How can a small helical protein grip a site that is almost all loop, where acidic, basic and aromatic side chains lie close together? That is the problem posed by a 4-fold beta flower domain-containing protein from Actinomycetes. A binder has to cover the oily rings without stranding nearby charges away from water.

Target sequence: MSSYLFDMSGEVIAFRRSWADPHVFDARGDWIGWFPWDDNNAVDPDGHYLGTVVDDRLVRRNDWYDRPCTAPPPEPDTARPTGRPPTPHNFPNSFAYDDAHLQHLT

Starting minibinder, 73 residues: MTPEEILERLERIQEPIEAAKDAVHAEVRRLLEAGDLEEARRVKERYWDPLARLSKANGKLRVAVFREIYPNQ

The predicted pose of the binder on its target:
Amino acid sequence: MSSYLFDMSGEVIAFRRSWADPHVFDARGDWIGWFPWDDNNAVDPDGHYLGTVVDDRLVRRNDWYDRPCTAPPPEPDTARPTGRPPTPHNFPNSFAYDDAHLQHLT
Amino acid sequence: MTPEEILERLERIQEPIEAAKDAVHAEVRRLLEAGDLEEARRVKERYWDPLARLSKANGKLRVAVFREIYPNQ
């Protein structure tokens, strides 16, 4: 069962193949990032900050600080999300977060 | 002192910076919930913003030292 990720407005922007998946995929199923640390902060395949999972959102911290990051894992196969996106939880606005702007690879 | 020892110290420095940022963030949220919007803005601008800049500066240095230890391949 896929774990869907929403932006701050509640629109689906990404998913994980399961709640424990170390990889993040965009809505088309293409790999866009992974979790290099033992927390909810994700980076893109180049090791640049992608966003932070907060509840059911993938958002960017305004106070993000650069952190050492190891080389990325091998690129996973394109994925397909399963099930339907649930209703997103309430997410109060906060000065500490902005929307993640995920770019689609051509 | 080795680059590994320097990195460990920089990582230790990051912890109190983040703790201070978290404490100030919690105070700003408390003020917002209490409806004290002007004071919330003042506390955020006076304390949280500079702590975030300090955090980012230390993070940048940590990455630079890490790359000395583990050059990209």

All structures and changes in binding described here are computed, not measured. Each trial makes one swap in the current lead, the best design so far, and is judged against it.

Q: The starting design has no reliable bound position, so binder R62, in helix 2, has no contacts to describe. What does R62→Q do?

A: It is predicted to strengthen binding greatly, and the variant becomes the current lead. Q62 rests against target P68. Removing a positive charge may ease repulsion from the adjacent target R67.

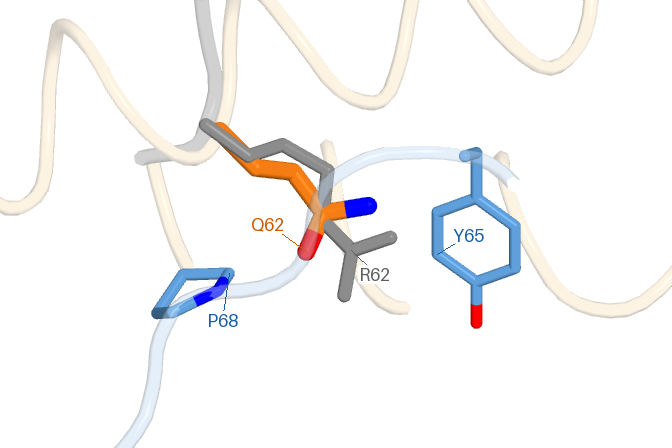
R62→Q, with the old side chain gray, the new one orange, and target Y65 and P68 blue. The close-ups each come from a single predicted structure, whose polar contacts are dashed; a bond that most other predictions lack is treated as absent in the text.

Q: Binder Q14, in helix 1, lies against target Y65. How does Q14→K fare?

A: The variant is far less likely to bind, by the model, and cannot be placed with confidence. A charged tip may suit this spot beside the ring less well than a neutral amide.

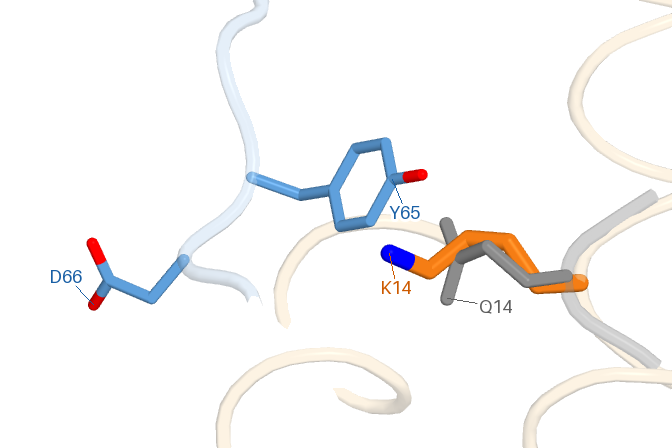
Q14→K laid onto the earlier design's pose, with target Y65 and D66.

Q: Binder E18, in helix 1, forms a salt bridge with target R61, touches target Y65 and lies near the similarly charged target D63. What follows from E18→Y?

A: The predicted effect is strongly negative. No convincing complex forms, perhaps because tyrosine gives up the charge pair and adds a bulky ring.

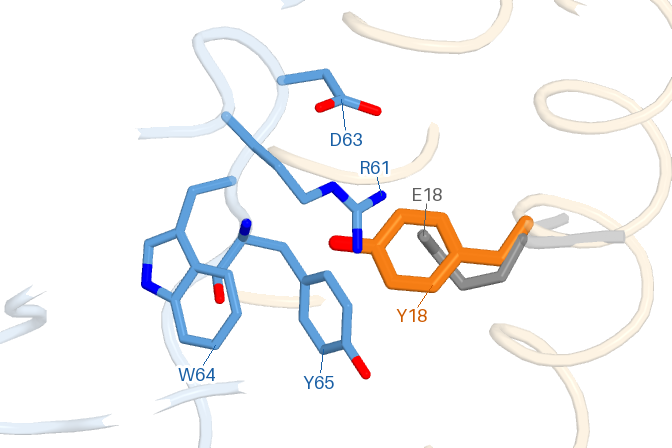
E18→Y laid onto the earlier design's pose, with target R61, D63, W64 and Y65.

Q: Binder V63, in helix 2, nestles against target D66 and R67. What happens with V63→E?

A: The swap is predicted to weaken binding sharply, and the binder's placement becomes uncertain. Glutamate could in principle pair with target R67, but repulsion from target D66 or the cost of burying a charge may dominate.

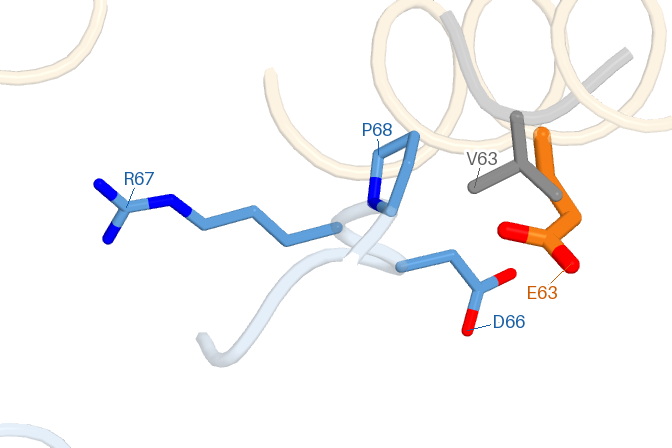
V63→E beside target D66, R67 and P68.

Q: Binder K21, in helix 1, lies against target D63, forming a salt bridge and a hydrogen bond to its backbone, with positive target R61 nearby. What does K21→Q do?

A: By the model, binding becomes much less likely. No dependable arrangement emerges, which suggests that pairing with target D63 is worth more than relief from target R61.

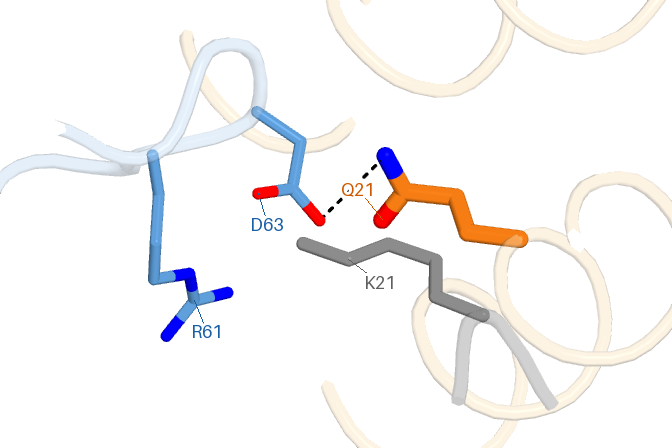
K21→Q with target R61 and D63.

Q: Binder S55, in helix 2, only grazes target D63 and Y65. How does S55→Y turn out?

A: It is predicted to weaken binding greatly, leaving no well-defined complex. Tyrosine probably needs more room than is available, since light contact need not mean empty space.

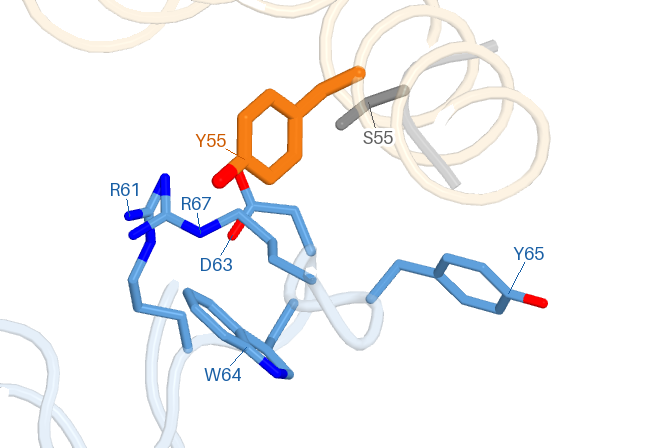
S55→Y among target R61, D63, W64, Y65 and R67.

Q: Binder R29, in helix 1, brushes target P92 and S94. What is the effect of R29→Y?

A: Predicted binding is about the same, so R29 stays. The tyrosine leans on target P92, a contact that apparently brings little net gain.

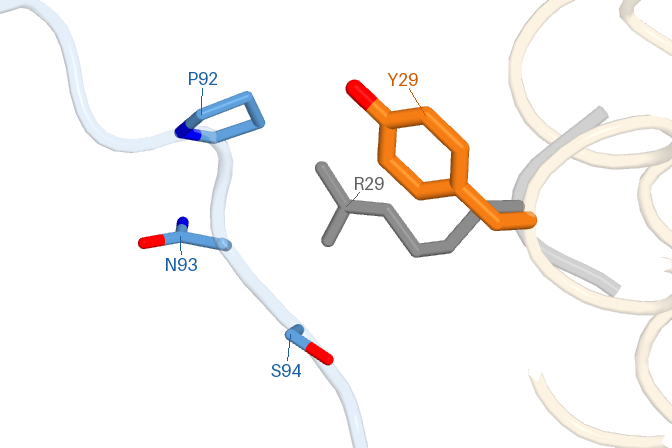
R29→Y near target P92, N93 and S94.

Q: Binder H25, in helix 1, hydrogen-bonds to target S94 and touches target F95 and A96. What comes of H25→Q?

A: The predicted effect is neutral, and the swap is not kept. Q25 retains only the contact with target F95, suggesting that the others are dispensable.

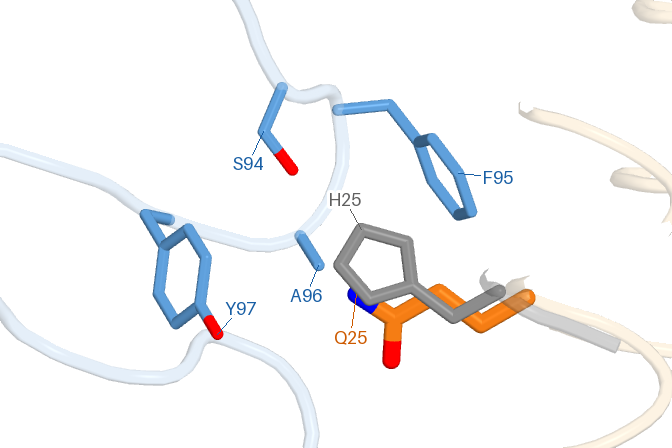
H25→Q with target S94, F95, A96 and Y97.

Q: Binder Q14 sits against target Y65. How does Q14→H compare?

A: This variant is much less likely to bind, by the model, and has no trustworthy pose. Histidine is mostly neutral, so charge alone cannot explain both this result and the lysine one. Glutamine's particular shape and amide may be what fits.

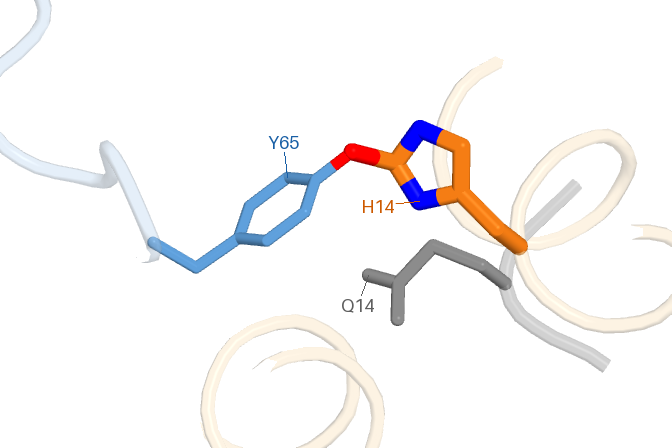
Q14→H beside target Y65.

Q: Binder W48, in helix 2, presses against target D63, F95 and A96. What does W48→F change?

A: Predicted binding hardly moves, and W48 stays. F48 still meets target D63 and F95 but misses A96. Elsewhere, binder K56 loses its contact with target Y65, and binder E18 is no longer close to target D63. A smaller ring seems sufficient, or these changes may offset each other.

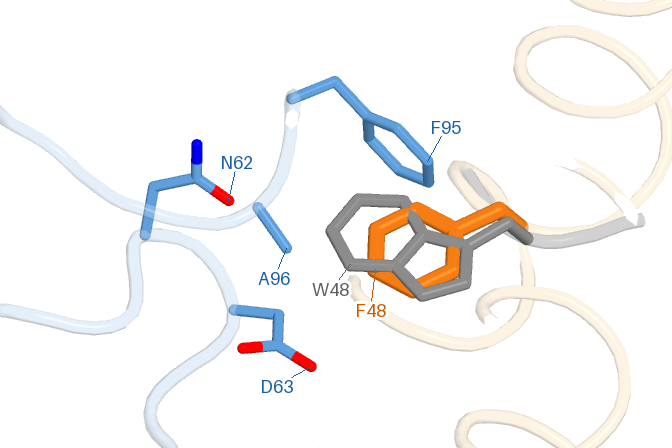
W48→F with target N62, D63, F95 and A96.

Q: Binder H25 reaches target S94, F95 and A96. What about H25→V?

A: The predicted effect is negative. V25 keeps only target F95, just as glutamine does, so the contacts do not explain the difference. Short, branched valine may suit the helix or its partly polar surroundings less well.

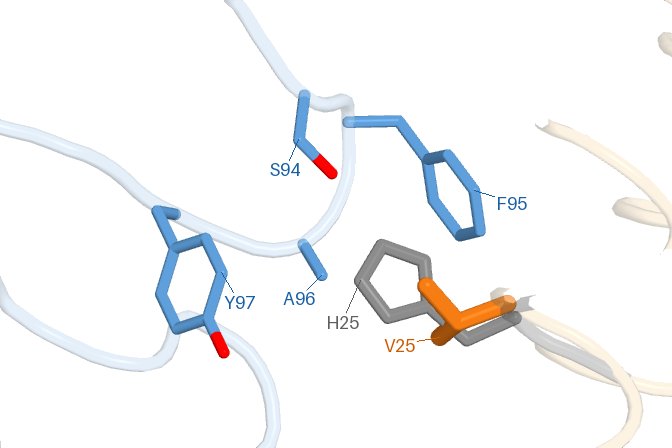
H25→V near target S94, F95, A96 and Y97.

Q: Binder K21 engages both the side chain and backbone of target D63. How does K21→R fare?

A: The variant is about as likely to bind, by the model, and K21 remains. Arginine loses the backbone bond but keeps the salt bridge, and it touches target R61 despite their like charges. Set beside the glutamine result, this points to positive charge as the key feature.

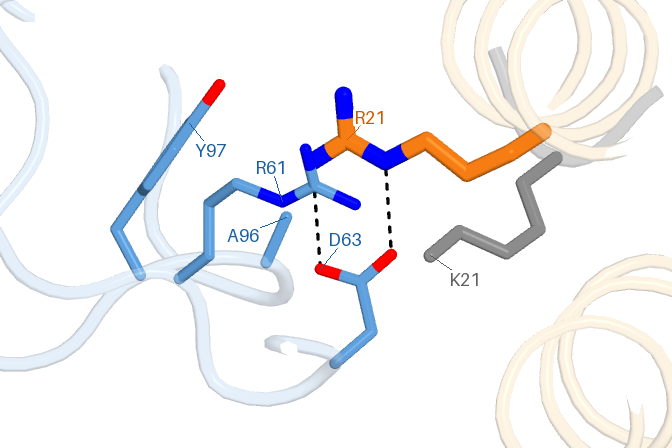
K21→R with target R61 and D63.

Q: Binder V63 is seated against target D66 and R67. What results from V63→A?

A: It is predicted to weaken binding. A63 only skims target D66 and P68, and is probably too small to fill valine's place.

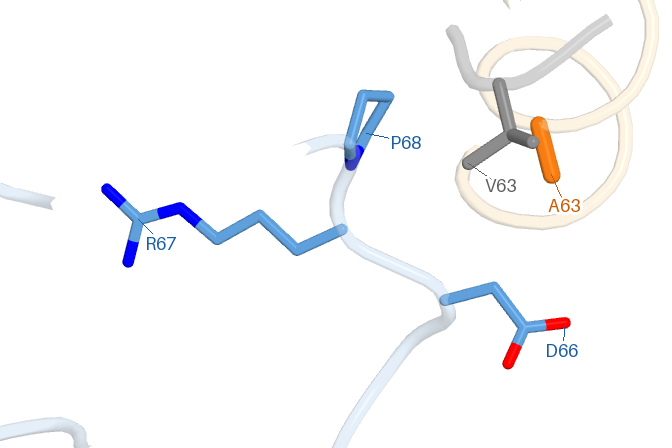
V63→A beside target D66, R67 and P68.

Q: Binder K56, in helix 2, hydrogen-bonds to the backbone of target N62 and runs along target D63, W64 and Y65. What does K56→L do?

A: The predicted effect is large and negative, with no secure docking position. Leucine offers a nonpolar surface but lacks lysine's reach and hydrogen-bonding amine, either of which may account for the loss.

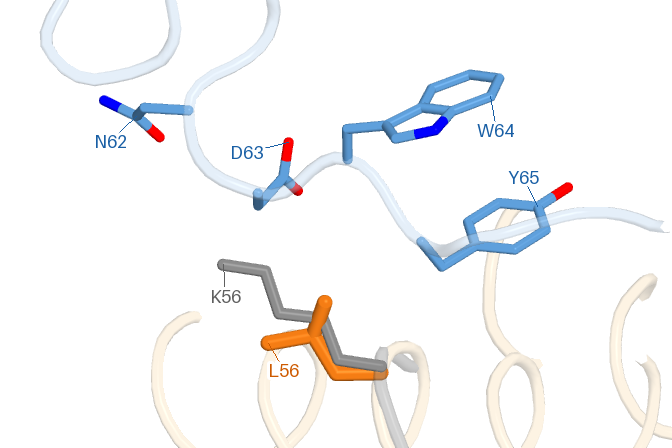
K56→L with target N62, D63, W64 and Y65.

Q: With binder V63 touching target D66 and R67, how does V63→S turn out?

A: Binding is less likely, by the model. S63 makes only faint contact with target D66, R67 and P68, and binder K56 loses touch with target Y65. As with alanine, missing bulk is the likely cause.

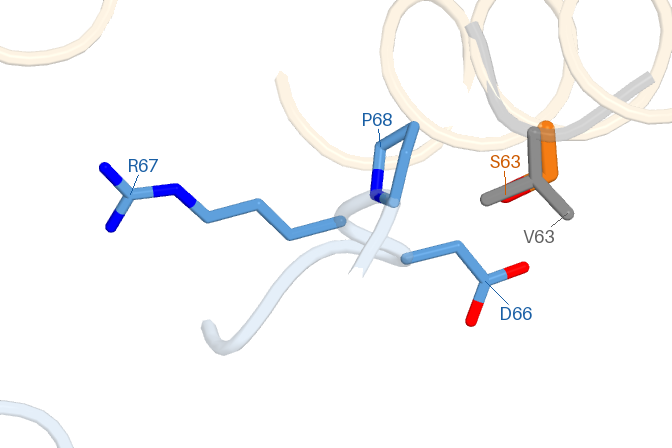
V63→S near target D66, R67 and P68.

Q: Binder R29 makes glancing contact with target P92 and S94. What follows from R29→E?

A: The swap is predicted to strengthen binding and joins the current lead. E29 hydrogen-bonds to target S94 and lies against target F95. Meanwhile, binder H25 loses its bond to target S94, and binder K21 its bond to the backbone of target D63. Tyrosine also removes the positive charge yet gains nothing, so glutamate's own contacts or negative charge probably matter.

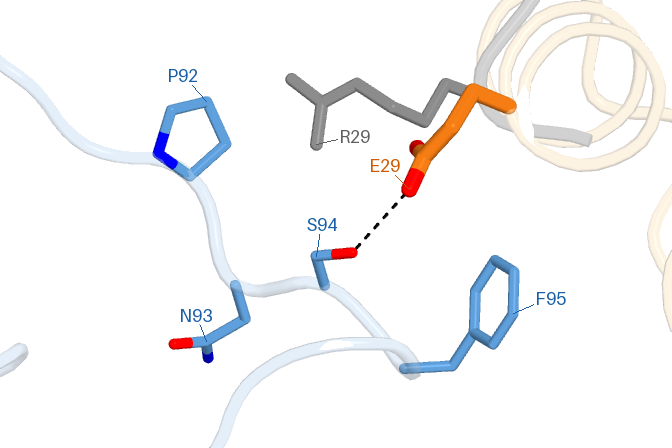
R29→E with target P92, N93, S94 and F95.

Q: Binder V24, in helix 1, has no consistent contact with the target. What is the effect of V24→A?

A: The predicted effect is positive, and the swap is carried forward. A24 makes no lasting contact either, and binder D22 now lies near the like charge of target D63, so the contacts do not explain the gain. Alanine's greater preference for helices may contribute.

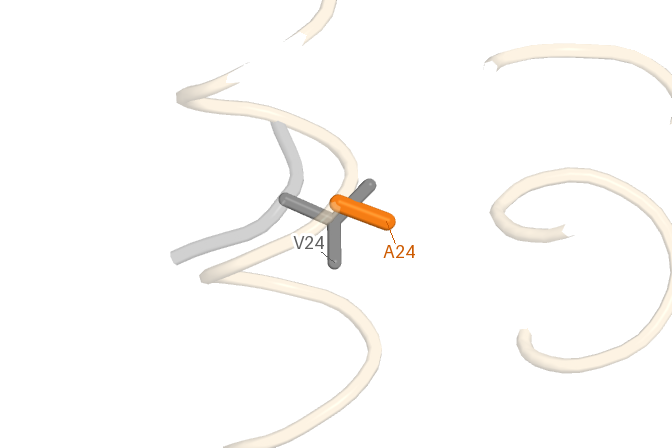
V24→A, with no target residue close enough to be drawn.

Q: Binder Q73, in the terminal loop, lightly touches target C69, T70 and A71. How does Q73→V fare?

A: Predicted binding is essentially unchanged, so Q73 stays. Valine settles against target T70, but a chain end may be too mobile to profit from it.

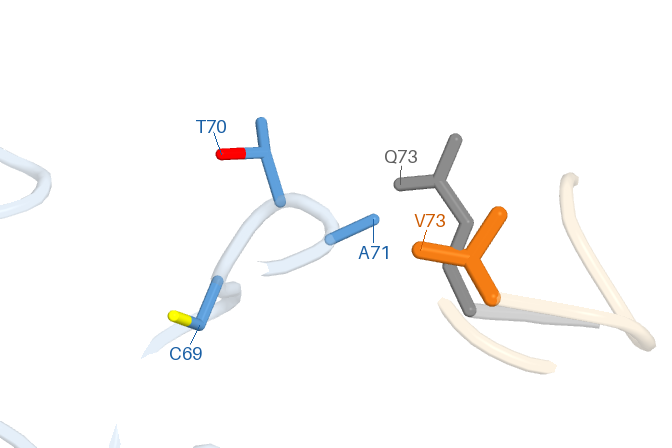
Q73→V near target C69, T70 and A71.

Q: Binder L32, in helix 1, rests on target F95. What happens with L32→V?

A: The predicted effect is neutral, and the current lead keeps L32. The shorter valine has no regular contact with the target, a loss perhaps tolerated because other binder residues also surround target F95.

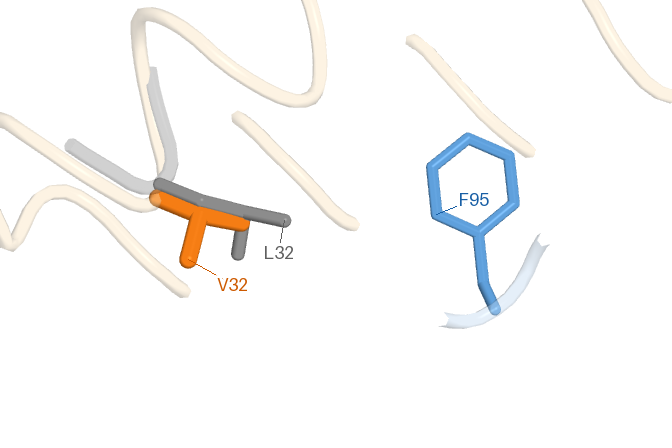
L32→V beside target F95.

The best design overall carries R62→Q, R29→E and V24→A. By the model, it is far more likely to bind than the start, and its interface is predicted with confidence.

Final sequence: MTPEEILERLERIQEPIEAAKDAAHAEVERLLEAGDLEEARRVKERYWDPLARLSKANGKLQVAVFREIYPNQ

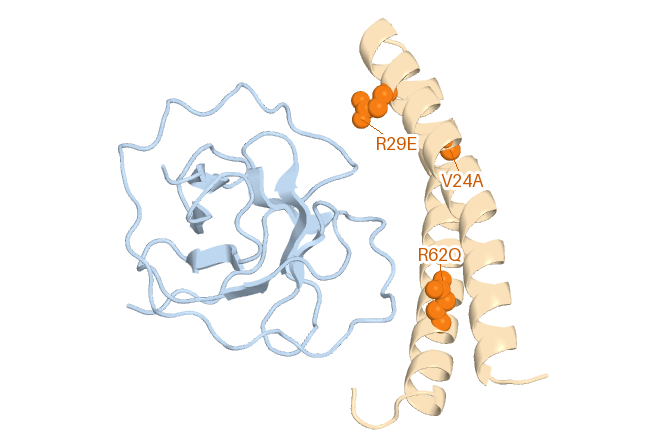
The final complex, with the target pale blue, the binder pale orange and side chains that differ from the start as orange spheres.

The predictions favor a close fit along the target's R61 to C69 stretch. On the binder, that means glutamine at 14 and glutamate at 18 against target Y65, lysine or arginine at 21 to pair with target D63, and lysine at 56 to reach the backbone of target N62. Glutamine is preferred to arginine at binder position 62, beside target P68, and valine at 63 fits against target D66 and R67.

Around target F95, the predictions are more permissive. Binder position 48 accepts tryptophan or phenylalanine, 25 histidine or glutamine, and 32 leucine or valine. They favor glutamate at binder position 29, bonded to target S94, and alanine at 24, outside the direct contacts.

The binder swaps to avoid, by the model, are lysine or histidine at 14, tyrosine at 18 or 55, neutral glutamine at 21, valine at 25, leucine at 56, and a smaller or acidic side chain at 63.